# Mutating an antibody against ribonuclease VapC

The target is ribonuclease VapC from a Thermoprotei archaeon.

Target sequence: MMAEYLVDASALYPLILKLREEILSYADKLAVLDLTLYEVGNVLWKEHKKGKIKDLGSSAALFQEALAPLNRLTVDNLEEVLKVAVERNLTFYDASYVYVAEKLSLKLVTEDEEILEKCSDAVNLEIFSKSLRAQE

Starting antibody Fv: VH: QVQLQQSGPELVRPGVSVKISCKGSGHDFTYSFFHWVRQSHVKSLEWIGVIDLYNGYTNYNQRFKGKATMTVDKSSSTAYLELARLTSEDSAIYYCSRGDKDNPMILDYWGQGTTLTVSS VL: DIMLTQSPLSLPVSLGDQASISCRSSQGLLNEFFGNRLEWYLQKPGQSPKLLIYKGSNRASGVPDRFSGSGSGTDFILKISRVEAEDLGVYYCFQSKSTPVTFGGGTKLEIK

Co-folded model of the target and the binder:
Amino acid sequence: MMAEYLVDASALYPLILKLREEILSYADKLAVLDLTLYEVGNVLWKEHKKGKIKDLGSSAALFQEALAPLNRLTVDNLEEVLKVAVERNLTFYDASYVYVAEKLSLKLVTEDEEILEKCSDAVNLEIFSKSLRAQE
Amino acid sequence: QVQLQQSGPELVRPGVSVKISCKGSGHDFTYSFFHWVRQSHVKSLEWIGVIDLYNGYTNYNQRFKGKATMTVDKSSSTAYLELARLTSEDSAIYYCSRGDKDNPMILDYWGQGTTLTVSS
Amino acid sequence: DIMLTQSPLSLPVSLGDQASISCRSSQGLLNEFFGNRLEWYLQKPGQSPKLLIYKGSNRASGVPDRFSGSGSGTDFILKISRVEAEDLGVYYCFQSKSTPVTFGGGTKLEIK
């Protein structure tokens, strides 16, 4: 399994909605954190409360299947993540993505504007899509 | 004190596969990253990829996708590099290296190298 | 991929001379948290590469203080204040900013 990109929930959620089963063809290039499952679950919960989810079971199944083959990375140093969070004025959760991506020299795919401003290795979905096409 | 001991030289014919080993000793390698790098006479040093001994996470250089497969054995602190469908262009010295604890993409200790010769 | 260009390709010196080796990156290597993602390695004849300098300017353990690294962003220099016979070999710069991580083409330090 190989990963070139770390993807946070803000980018992963719309990416899965757009690609559906096609995301499996990119699974070897994508990594997420253990945290990402909880974040996706929370997004689905919020969208359900807004009435935007027609069938919660089907939506959960789609996301579970899309997440399953993705590389899972873990945070291994509480103190260093806290330093990133403090220095860049990010939440601990956002800092976890930034820390892991930079430590492993990965690009971070995010739609979060604050992360895009504060992490030079972060790219949005538009840039990510262009990068994938360039590799083809 | 940290030592990375690689398996011995390989002389093989084209079309076969070979598996090179790299055993870490002299330190605890539980959370170590192992890198593989090759050095040919024509193209100096080329990074093949990295593997995390702890969880098996890998990142491969795109140039080696389909050619190289990295695996680990946690219990023996050993990393493996398998090279498939060998050609003469694969003849090189293959190094393993350890990632630094705090900066795992910095290659702080290197094995002695394994010479692979693929002759027709 | 980030390309690293070293100059010169060969650097003949007399023992005791100062030597300078340049590494230019196609993209900036500075990270706000991890520092400059640029390393220097020395490969002596018949040996594996050994880490000399990490993060652009920090000497690795056991590296003599006659070795110094400087630069930031895209332009980096390794200096040897007084070349000794044990310093001969090929010097490589290396970037750890973005995968695939890459090496420069090497600079051979040799006796005139």
């Amino acid at each position: 399994m190989m990963a070139e990109y770390l993807v946070d929930a803000s980018a992963l959620y719309p990416l899965i909605l757009k690609l559906r089963e096609e995301i499996l063809s990119y699974a070897d290039k994508l990594a997420v954190l253990d945290l990402t499952l909880y974040e996706v679950g929370n997004v689905l919960w919020k969208e359900h409360k807004k009435g935007k989810i027609k069938d919660l079971g089907s939506s959960a199944a789609l996301f579970q299947e899309a997440l399953a083959p993705l590389n899972r990375l873990t945070v291994d140093n509480l103190e260093e993540v806290l330093k990133v969070a403090v220095e860049r004025n990010l939440t601990f959760y956002d800092a976890s993505y930034v820390y892991v991506a930079e430590k492993l020299s990965l690009k971070l795919v995010t739609e979060d504007e604050e992360i895009l401003e504060k992490c030079s290795d972060a790219v949005n979905l538009e840039i990510f899509s262009k990068s994938l096409r360039a590799q083809e | 004190q940290v030592q990375l001991q690689q398996s011995g030289p390989e002389l093989v014919r084209p079309g076969v596969s070979v598996k090179i080993s790299c055993k870490g000793s002299g330190h605890d390698f539980t959370y170590s990253f192992f890198h593989w790098v090759r050095q040919s006479h024509v193209k100096s040093l080329e990074w093949i990829g990295v593997i995390d001994l702890y969880n098996g996470y890998t990142n491969y250089n795109q140039r080696f996708k389909g050619k190289a497969t990295m695996t680990v054995d946690k219990s023996s602190s050993t990393a493996y590099l398998e090279l498939a469908r060998l050609t003469s262009e694969d003849s090189a010295i293959y190094y393993c290296s350890r990632g630094d604890k705090d900066n795992p993409m910095i290659l702080d200790y290197w094995g002695q190298g394994t010479t692979l010769t693929v002759s027709s | 991929d980030i390309m690293l260009t070293q100059s010169p390709l060969s650097l003949p010196v007399s023992l005791g001379d100062q030597a300078s080796i340049s590494c230019r990156s196609s993209q900036g290597l500075l990270n706000e948290f991890f520092g400059n993602r640029l390393e220097w390695y020395l490969q002596k004849p018949g040996q594996s590469p050994k880490l000399l300098i990490y993060k652009g300017s920090n000497r690795a353990s056991g590296v003599p203080d006659r070795f110094s690294g400087s630069g930031s962003g895209t332009d980096f220099i390794l200096k040897i204040s007084r070349v000794e016979a044990e310093d001969l070999g090929v010097y490589y710069c290396f970037q750890s900013k973005s995968t695939p991580v890459t090496f420069g083409g090497g600079t051979k330090l040799e006796i005139k």

The site includes the target's N-terminal Met1 to Glu4, a helical surface bearing Val84, Arg88, Glu102 and Leu104, and loops carrying Ser105 and Asp121. Numbering is sequential along each chain. All structures and outcomes here are computed predictions, not measurements.

## Variant 1

Light-chain Glu32 grazes target Arg88 and Lys118, while light-chain Thr99 hydrogen-bonds to target Ser105. What follows from mutating Glu32 to Ile and Thr99 to Ile?

Result: The pair is strongly disfavored by the calculation relative to the starting design. No reliable pose emerges, so contacts cannot explain the loss or assign it to either mutation.

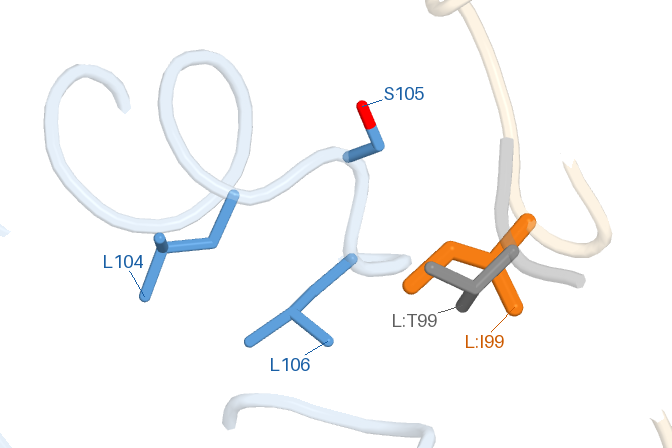
Light-chain Thr99 to Ile near target Leu104, Ser105 and Leu106, with the old side chain gray, the new one orange and target residues blue. Throughout, dashed lines are the polar contacts of just the one model drawn; the text follows the consensus of the predictions, so the two can differ.

## Variant 2

Heavy-chain Asp102 lightly brushes target Lys103, and light-chain Thr99 rests against target Ser105. How does Asp102 to Glu fare with Thr99 to Asn?

Result: This variant underperforms in silico, and its placement is uncertain. The longer acid or the loss of threonine's branched shape could be responsible.

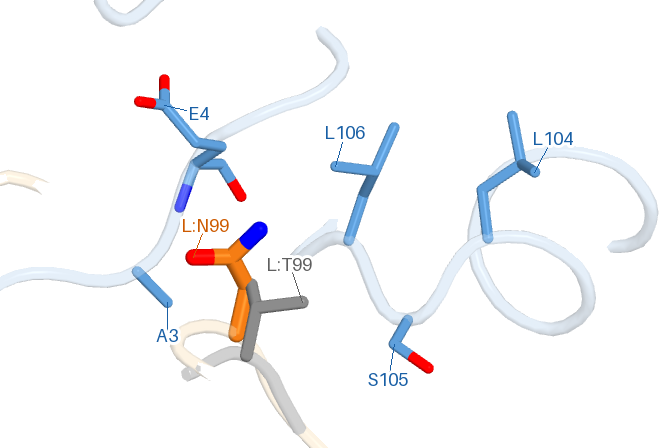
Light-chain Thr99 to Asn beside target Ala3, Glu4 and Ser105.

## Variant 3

Light-chain Phe34 lies against target Tyr99, Glu102 and Lys103; light-chain Thr99 pairs with the backbone of target Ser105. What do Phe34 to Gly and Thr99 to Gly do?

Result: They are predicted to be severely damaging, and give no dependable pose. Glycine removes side-chain packing and may loosen both loops.

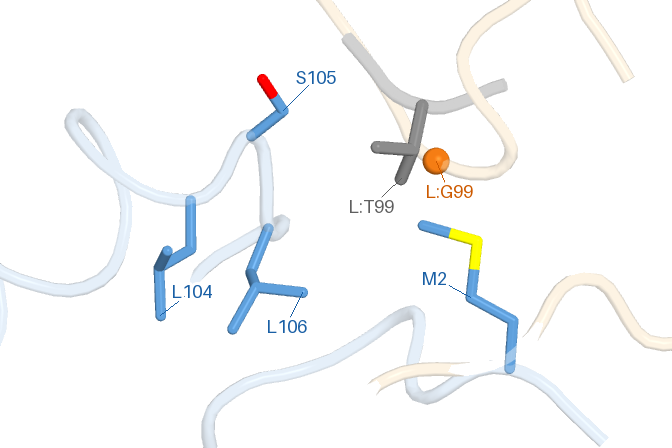
Light-chain Thr99 to Gly with target Met2, Leu104 and Ser105.

## Variant 4

Heavy-chain Phe33, in CDR-H1, contacts target Leu104. What is the effect of Phe33 to Tyr alone?

Result: The mutation is predicted to be deleterious. The complex cannot be modelled confidently, but a hydroxyl may be costly to bury beside a nonpolar leucine.

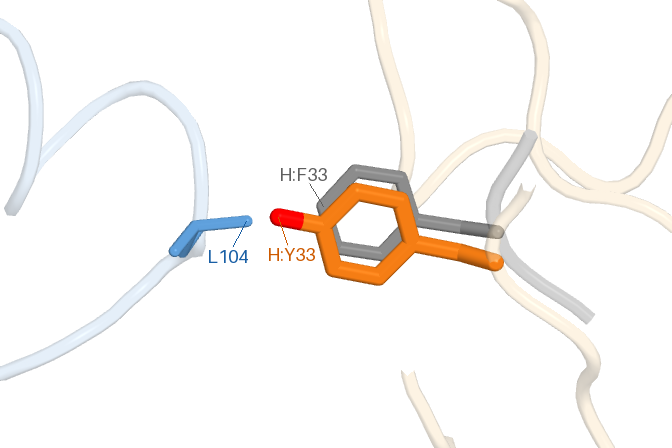
Heavy-chain Phe33 to Tyr next to target Leu104.

## Variant 5

Light-chain Asn31 hydrogen-bonds to target Glu102, and light-chain Ser98 just reaches target Ser105 and Lys107. What happens with Asn31 to Trp and Ser98 to Trp?

Result: The pair is predicted to be neutral and is not kept. Trp31 lies against target Glu102 and Asp121, and Trp98 against Lys107 and Asp121. Meanwhile, heavy-chain Thr58 and Tyr60 lose contacts with the target's N-terminus, which may offset the added packing.

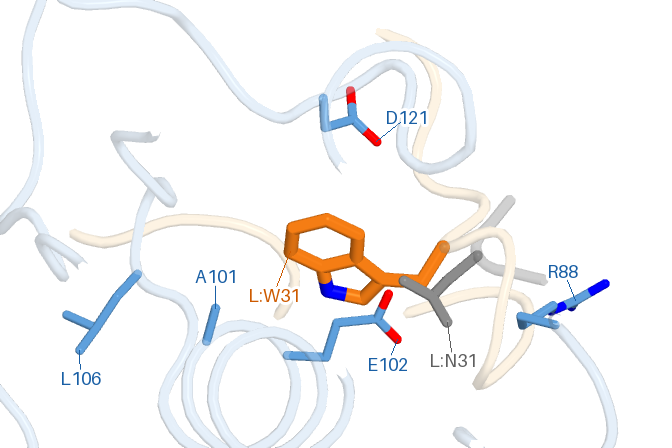
Light-chain Asn31 to Trp among target Arg88, Glu102 and Asp121.

## Variant 6

Heavy-chain Pro104, in CDR-H3, and light-chain Phe34 both touch target Lys103. How does the design respond to Pro104 to Val with Phe34 to Gly?

Result: It underperforms badly in silico, with no trustworthy pose. Removing proline and adding glycine both free the backbone, so poorer loop organization is one possible cause.

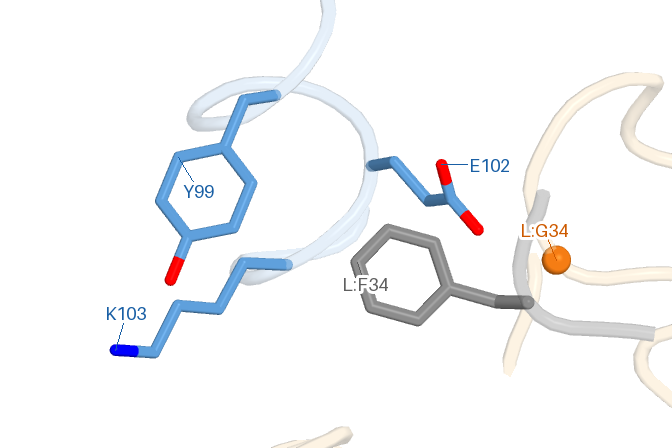
Light-chain Phe34 to Gly near target Tyr99, Glu102 and Lys103.

## Variant 7

Heavy-chain Thr58 hydrogen-bonds to the target backbone at Met1 and Ala3, and light-chain Asn31 bonds to target Glu102. What about Thr58 to Asp with Asn31 to Phe?

Result: The pair is favored by the calculation and gives the best design so far. Phe31 trades the hydrogen bond for packing against target Glu102 and Ser105. Asp58 keeps the Met1 bond but loses Ala3, while heavy-chain Tyr60 gains a backbone bond to target Met1 and heavy-chain Gln62 meets Met2. The gain may come from the ring's broader surface, the rearranged N-terminal contacts, or both.

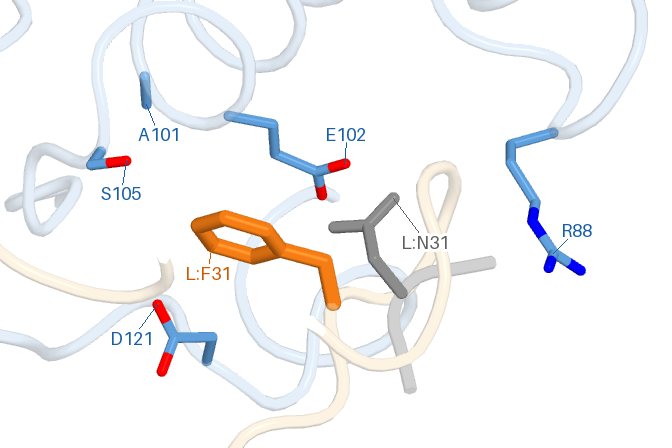
Light-chain Asn31 to Phe with target Glu102, Ser105 and Asp121.

## Variant 8

Heavy-chain Asn59 touches target Met2 and bonds to the Ala3 backbone. Light-chain Glu32 now forms a salt bridge and a backbone hydrogen bond with target Arg88. How do Asn59 to Phe and Glu32 to Ile compare with the best design so far?

Result: Together they are predicted to be highly deleterious. No convincing pose is found, though a bulky ring at position 59 might crowd the target's N-terminus.

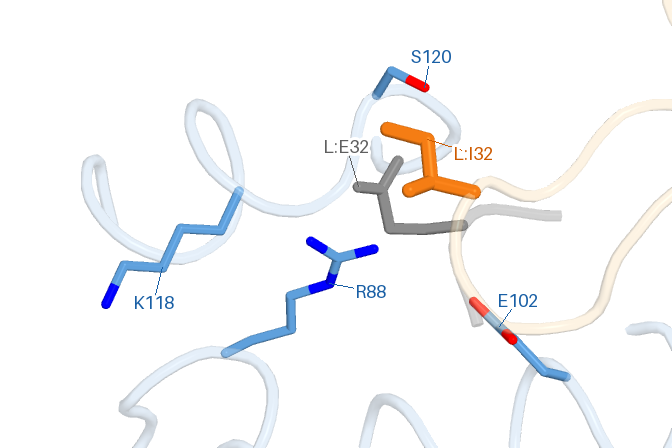
Light-chain Glu32 to Ile, laid onto the earlier design's pose, near target Arg88, Glu102 and Lys118.

## Variant 9

In CDR-L3, light-chain Ser98 skims target Ser105, while Thr99 bonds to the target backbone at Ala3 and Ser105. What comes of Ser98 to His with Thr99 to Asn?

Result: The calculation strongly disfavors the pair and leaves its pose unresolved. Both variants containing Asn99 fare poorly, hinting that an amide fits badly here, although neither isolates it.

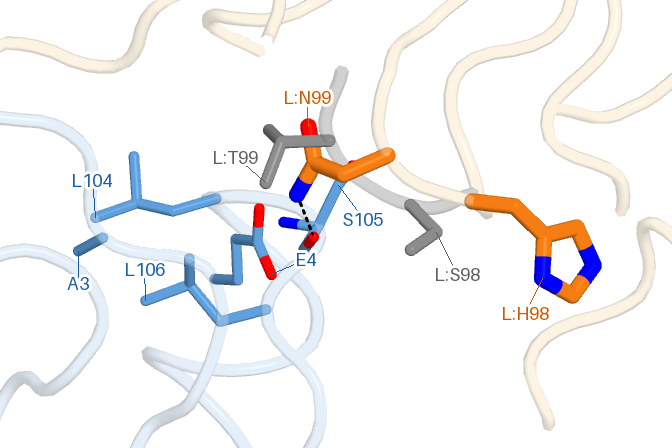
Light-chain Ser98 to His and Thr99 to Asn beside target Ala3, Leu104 and Ser105.

## Variant 10

Light-chain Glu32 pairs with target Arg88, and light-chain Phe34 covers target Tyr99, Glu102 and Lys103. What follows from Glu32 to Ile and Phe34 to Ala?

Result: The pair is predicted to be beneficial and is carried forward. Ile32 gives up the salt bridge but nestles against target Arg88, Lys118 and Cys119, its backbone bonding to Arg88 and Glu102. Ala34 retains packing and a backbone bond with Glu102, and light-chain Phe33 regains target Glu87.

The carbon-rich stems of arginine and lysine plausibly suit isoleucine. Since Ile32 also appears in disfavored variants, its value may depend on the accompanying mutations.

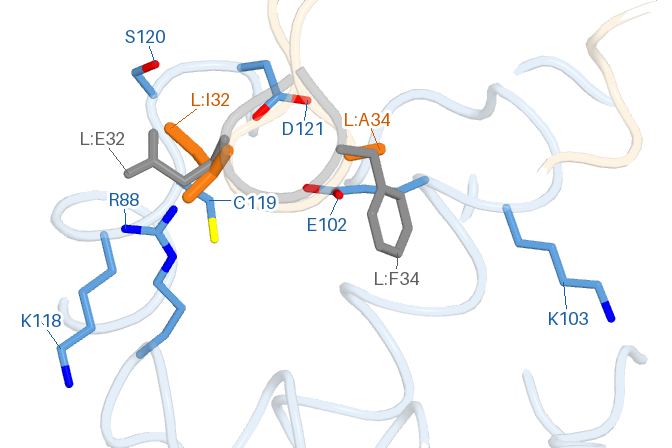
Light-chain Glu32 to Ile and Phe34 to Ala among target Arg88, Glu102, Lys118 and Cys119.

## Variant 11

Heavy-chain Tyr57 leans on target Leu73 and Leu104, and light-chain Ile32 on target Arg88, Lys118 and Cys119. What do Tyr57 to Val and Ile32 to Ala do?

Result: They are predicted to be very damaging, and no credible pose remains. Shorter side chains probably leave both patches less well covered.

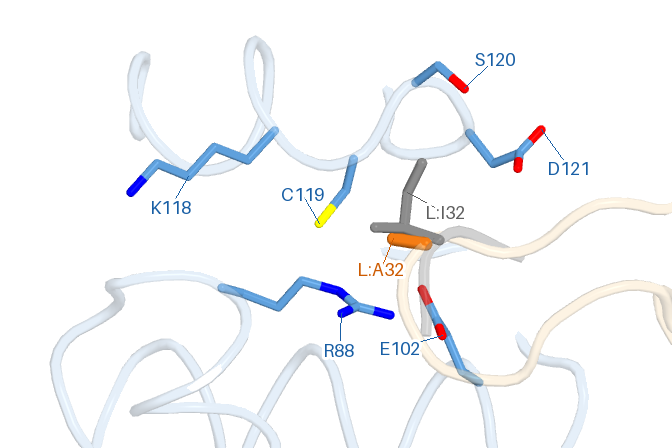
Light-chain Ile32 to Ala near target Arg88, Lys118 and Cys119.

## Variant 12

Heavy-chain Asn59 contacts target Met2 and Ala3; light-chain Thr99 contacts target Ala3 and Ser105. How does Asn59 to Trp fare with Thr99 to Trp?

Result: The variant underperforms by a wide margin in silico. Trp59 keeps the old contacts, and Trp99 loses Ala3 but bonds to the target backbone at Leu104 and Ser105. In the heavy chain, Tyr57 exchanges target Leu104 for Asn71, Tyr60 loses its Met1 bond, and Gln62 leaves Met2. The large rings may fit only by displacing their neighbors.

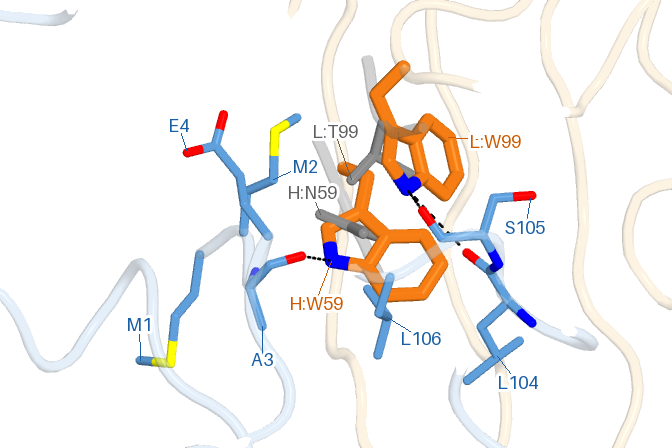
Heavy-chain Asn59 to Trp and light-chain Thr99 to Trp with target Met2, Ala3, Leu104 and Ser105.

## Variant 13

Light-chain Phe33 sits on target Lys83, Val84 and Glu87, and light-chain Ala34 on target Glu102. What happens with Phe33 to Tyr and Ala34 to Lys?

Result: The pair is disfavored by the calculation. Both backbones still bond to target Glu102, but Tyr33 loses Lys83 and Lys34 no longer packs against Glu102. These more polar side chains may fit the helical surface less closely.

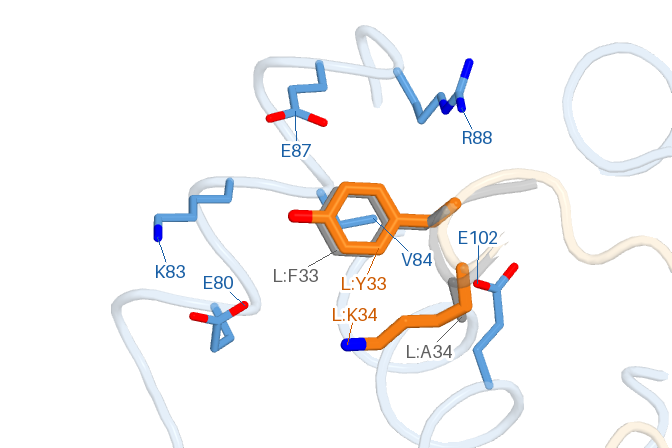
Light-chain Phe33 to Tyr and Ala34 to Lys near target Lys83, Val84, Glu87 and Glu102.

## Variant 14

Heavy-chain Tyr57, in CDR-H2, touches target Leu73 and Leu104. What is the effect of Tyr57 to Phe alone?

Result: Removing the hydroxyl is predicted to be deleterious. Phe57 keeps both leucines and adds target Met1, while light-chain Phe33 exchanges target Lys83 for Arg88 and Val98. These contacts do not explain the preference for tyrosine.

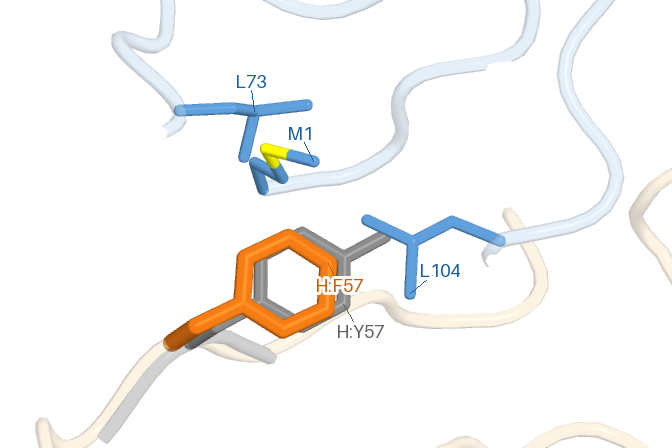
Heavy-chain Tyr57 to Phe beside target Met1, Leu73 and Leu104.

## Variant 15

Light-chain Thr99 bonds to the target's Ala3 backbone through its side chain, and to Ser105 through its own backbone. What does Thr99 to Ile do alone?

Result: It is predicted to be advantageous and is kept. Ile99 loses the Ala3 bond but preserves packing and backbone pairing with Ser105. Heavy-chain Asp58 gains a backbone bond to target Met1, and heavy-chain Gln62 reaches target Lys29.

The branched shape shared by threonine and isoleucine may matter more than the hydroxyl. Both mutations of variant 1 are now present, suggesting that their effect depends on the surrounding sequence.

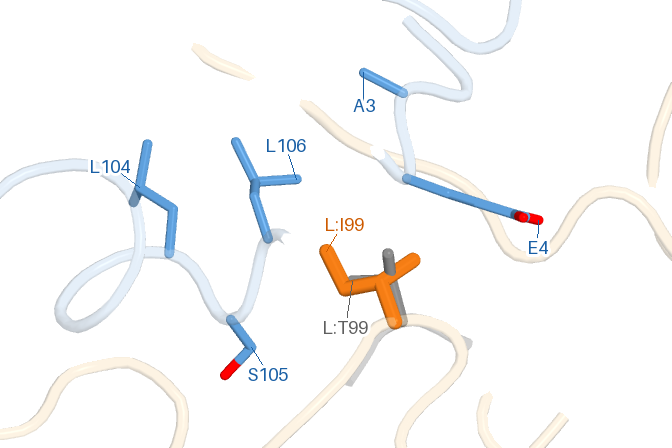
Light-chain Thr99 to Ile with target Ala3, Leu104 and Ser105.

## Variant 16

Heavy-chain Tyr57 now contacts target Met1, Leu73 and Leu104; light-chain Phe33 contacts target Lys83, Val84 and Glu87. What comes of Tyr57 to Leu with Phe33 to Tyr?

Result: The pair is strongly disfavored by the calculation. The pose shifts, with Leu57 touching target Met1 and Met2 but neither leucine, and heavy-chain Asp58 and Tyr60 losing their Met1 bonds. Tyr33 bonds to target Glu80 and meets Tyr99, but leaves Lys83 and Glu87. Either mutation could drive the shift.

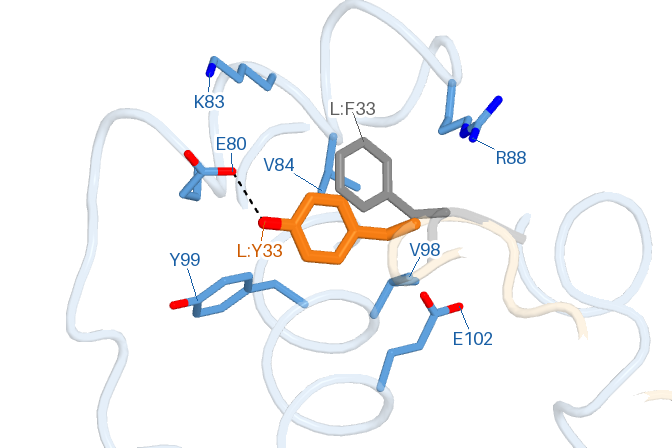
Light-chain Phe33 to Tyr among target Glu80, Val84, Tyr99 and Glu102.

## What this target wants from a binder

The overall best is variant 15, carrying heavy-chain Thr58 to Asp and light-chain Asn31 to Phe, Glu32 to Ile, Phe34 to Ala and Thr99 to Ile. It far outperforms the starting design in silico, with moderate confidence in its predicted interface.

Final sequences: VH: QVQLQQSGPELVRPGVSVKISCKGSGHDFTYSFFHWVRQSHVKSLEWIGVIDLYNGYDNYNQRFKGKATMTVDKSSSTAYLELARLTSEDSAIYYCSRGDKDNPMILDYWGQGTTLTVSS VL: DIMLTQSPLSLPVSLGDQASISCRSSQGLLFIFAGNRLEWYLQKPGQSPKLLIYKGSNRASGVPDRFSGSGSGTDFILKISRVEAEDLGVYYCFQSKSIPVTFGGGTKLEIK

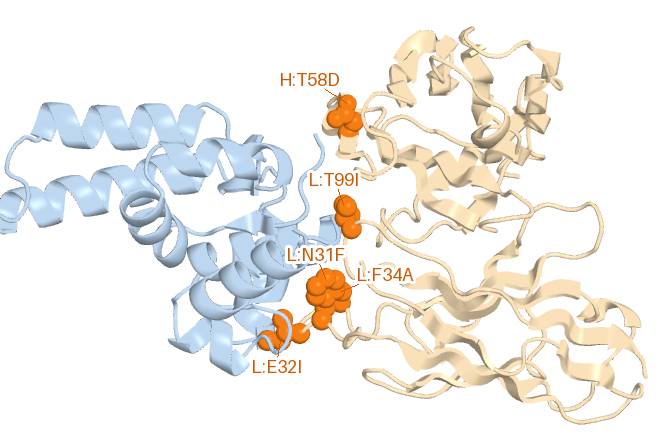
The final complex, with the target pale blue, the binder pale orange and side chains that differ from the start as orange spheres.

In the light chain, the predictions favor a nonpolar CDR-L1: aromatic Phe31 against target Glu102 and Asp121, branched Ile32 along Arg88 and Lys118, Phe33 over Val84, and small Ala34 beside Glu102. The loop's backbone supplies hydrogen bonds to this charged surface. Its mutations arrive in pairs, so their separate contributions are unknown. In CDR-L3, branched Ile99 is preferred at target Ser105, while Lys97 keeps a salt bridge to target Asp121.

In the heavy chain, the predictions favor Phe33 at target Leu104 and Tyr57 across Leu73 and Leu104, with polar Asp58 and Asn59 and the Tyr60 backbone holding the target's N-terminus.

The calculations argue against exchanging Phe and Tyr at heavy-chain 33 or 57. Paired mutations also caution against aliphatic residues at heavy-chain 57, large rings at heavy-chain 59, Tyr at light-chain 33, Gly or Lys at light-chain 34, and Gly, Asn or Trp at light-chain 99.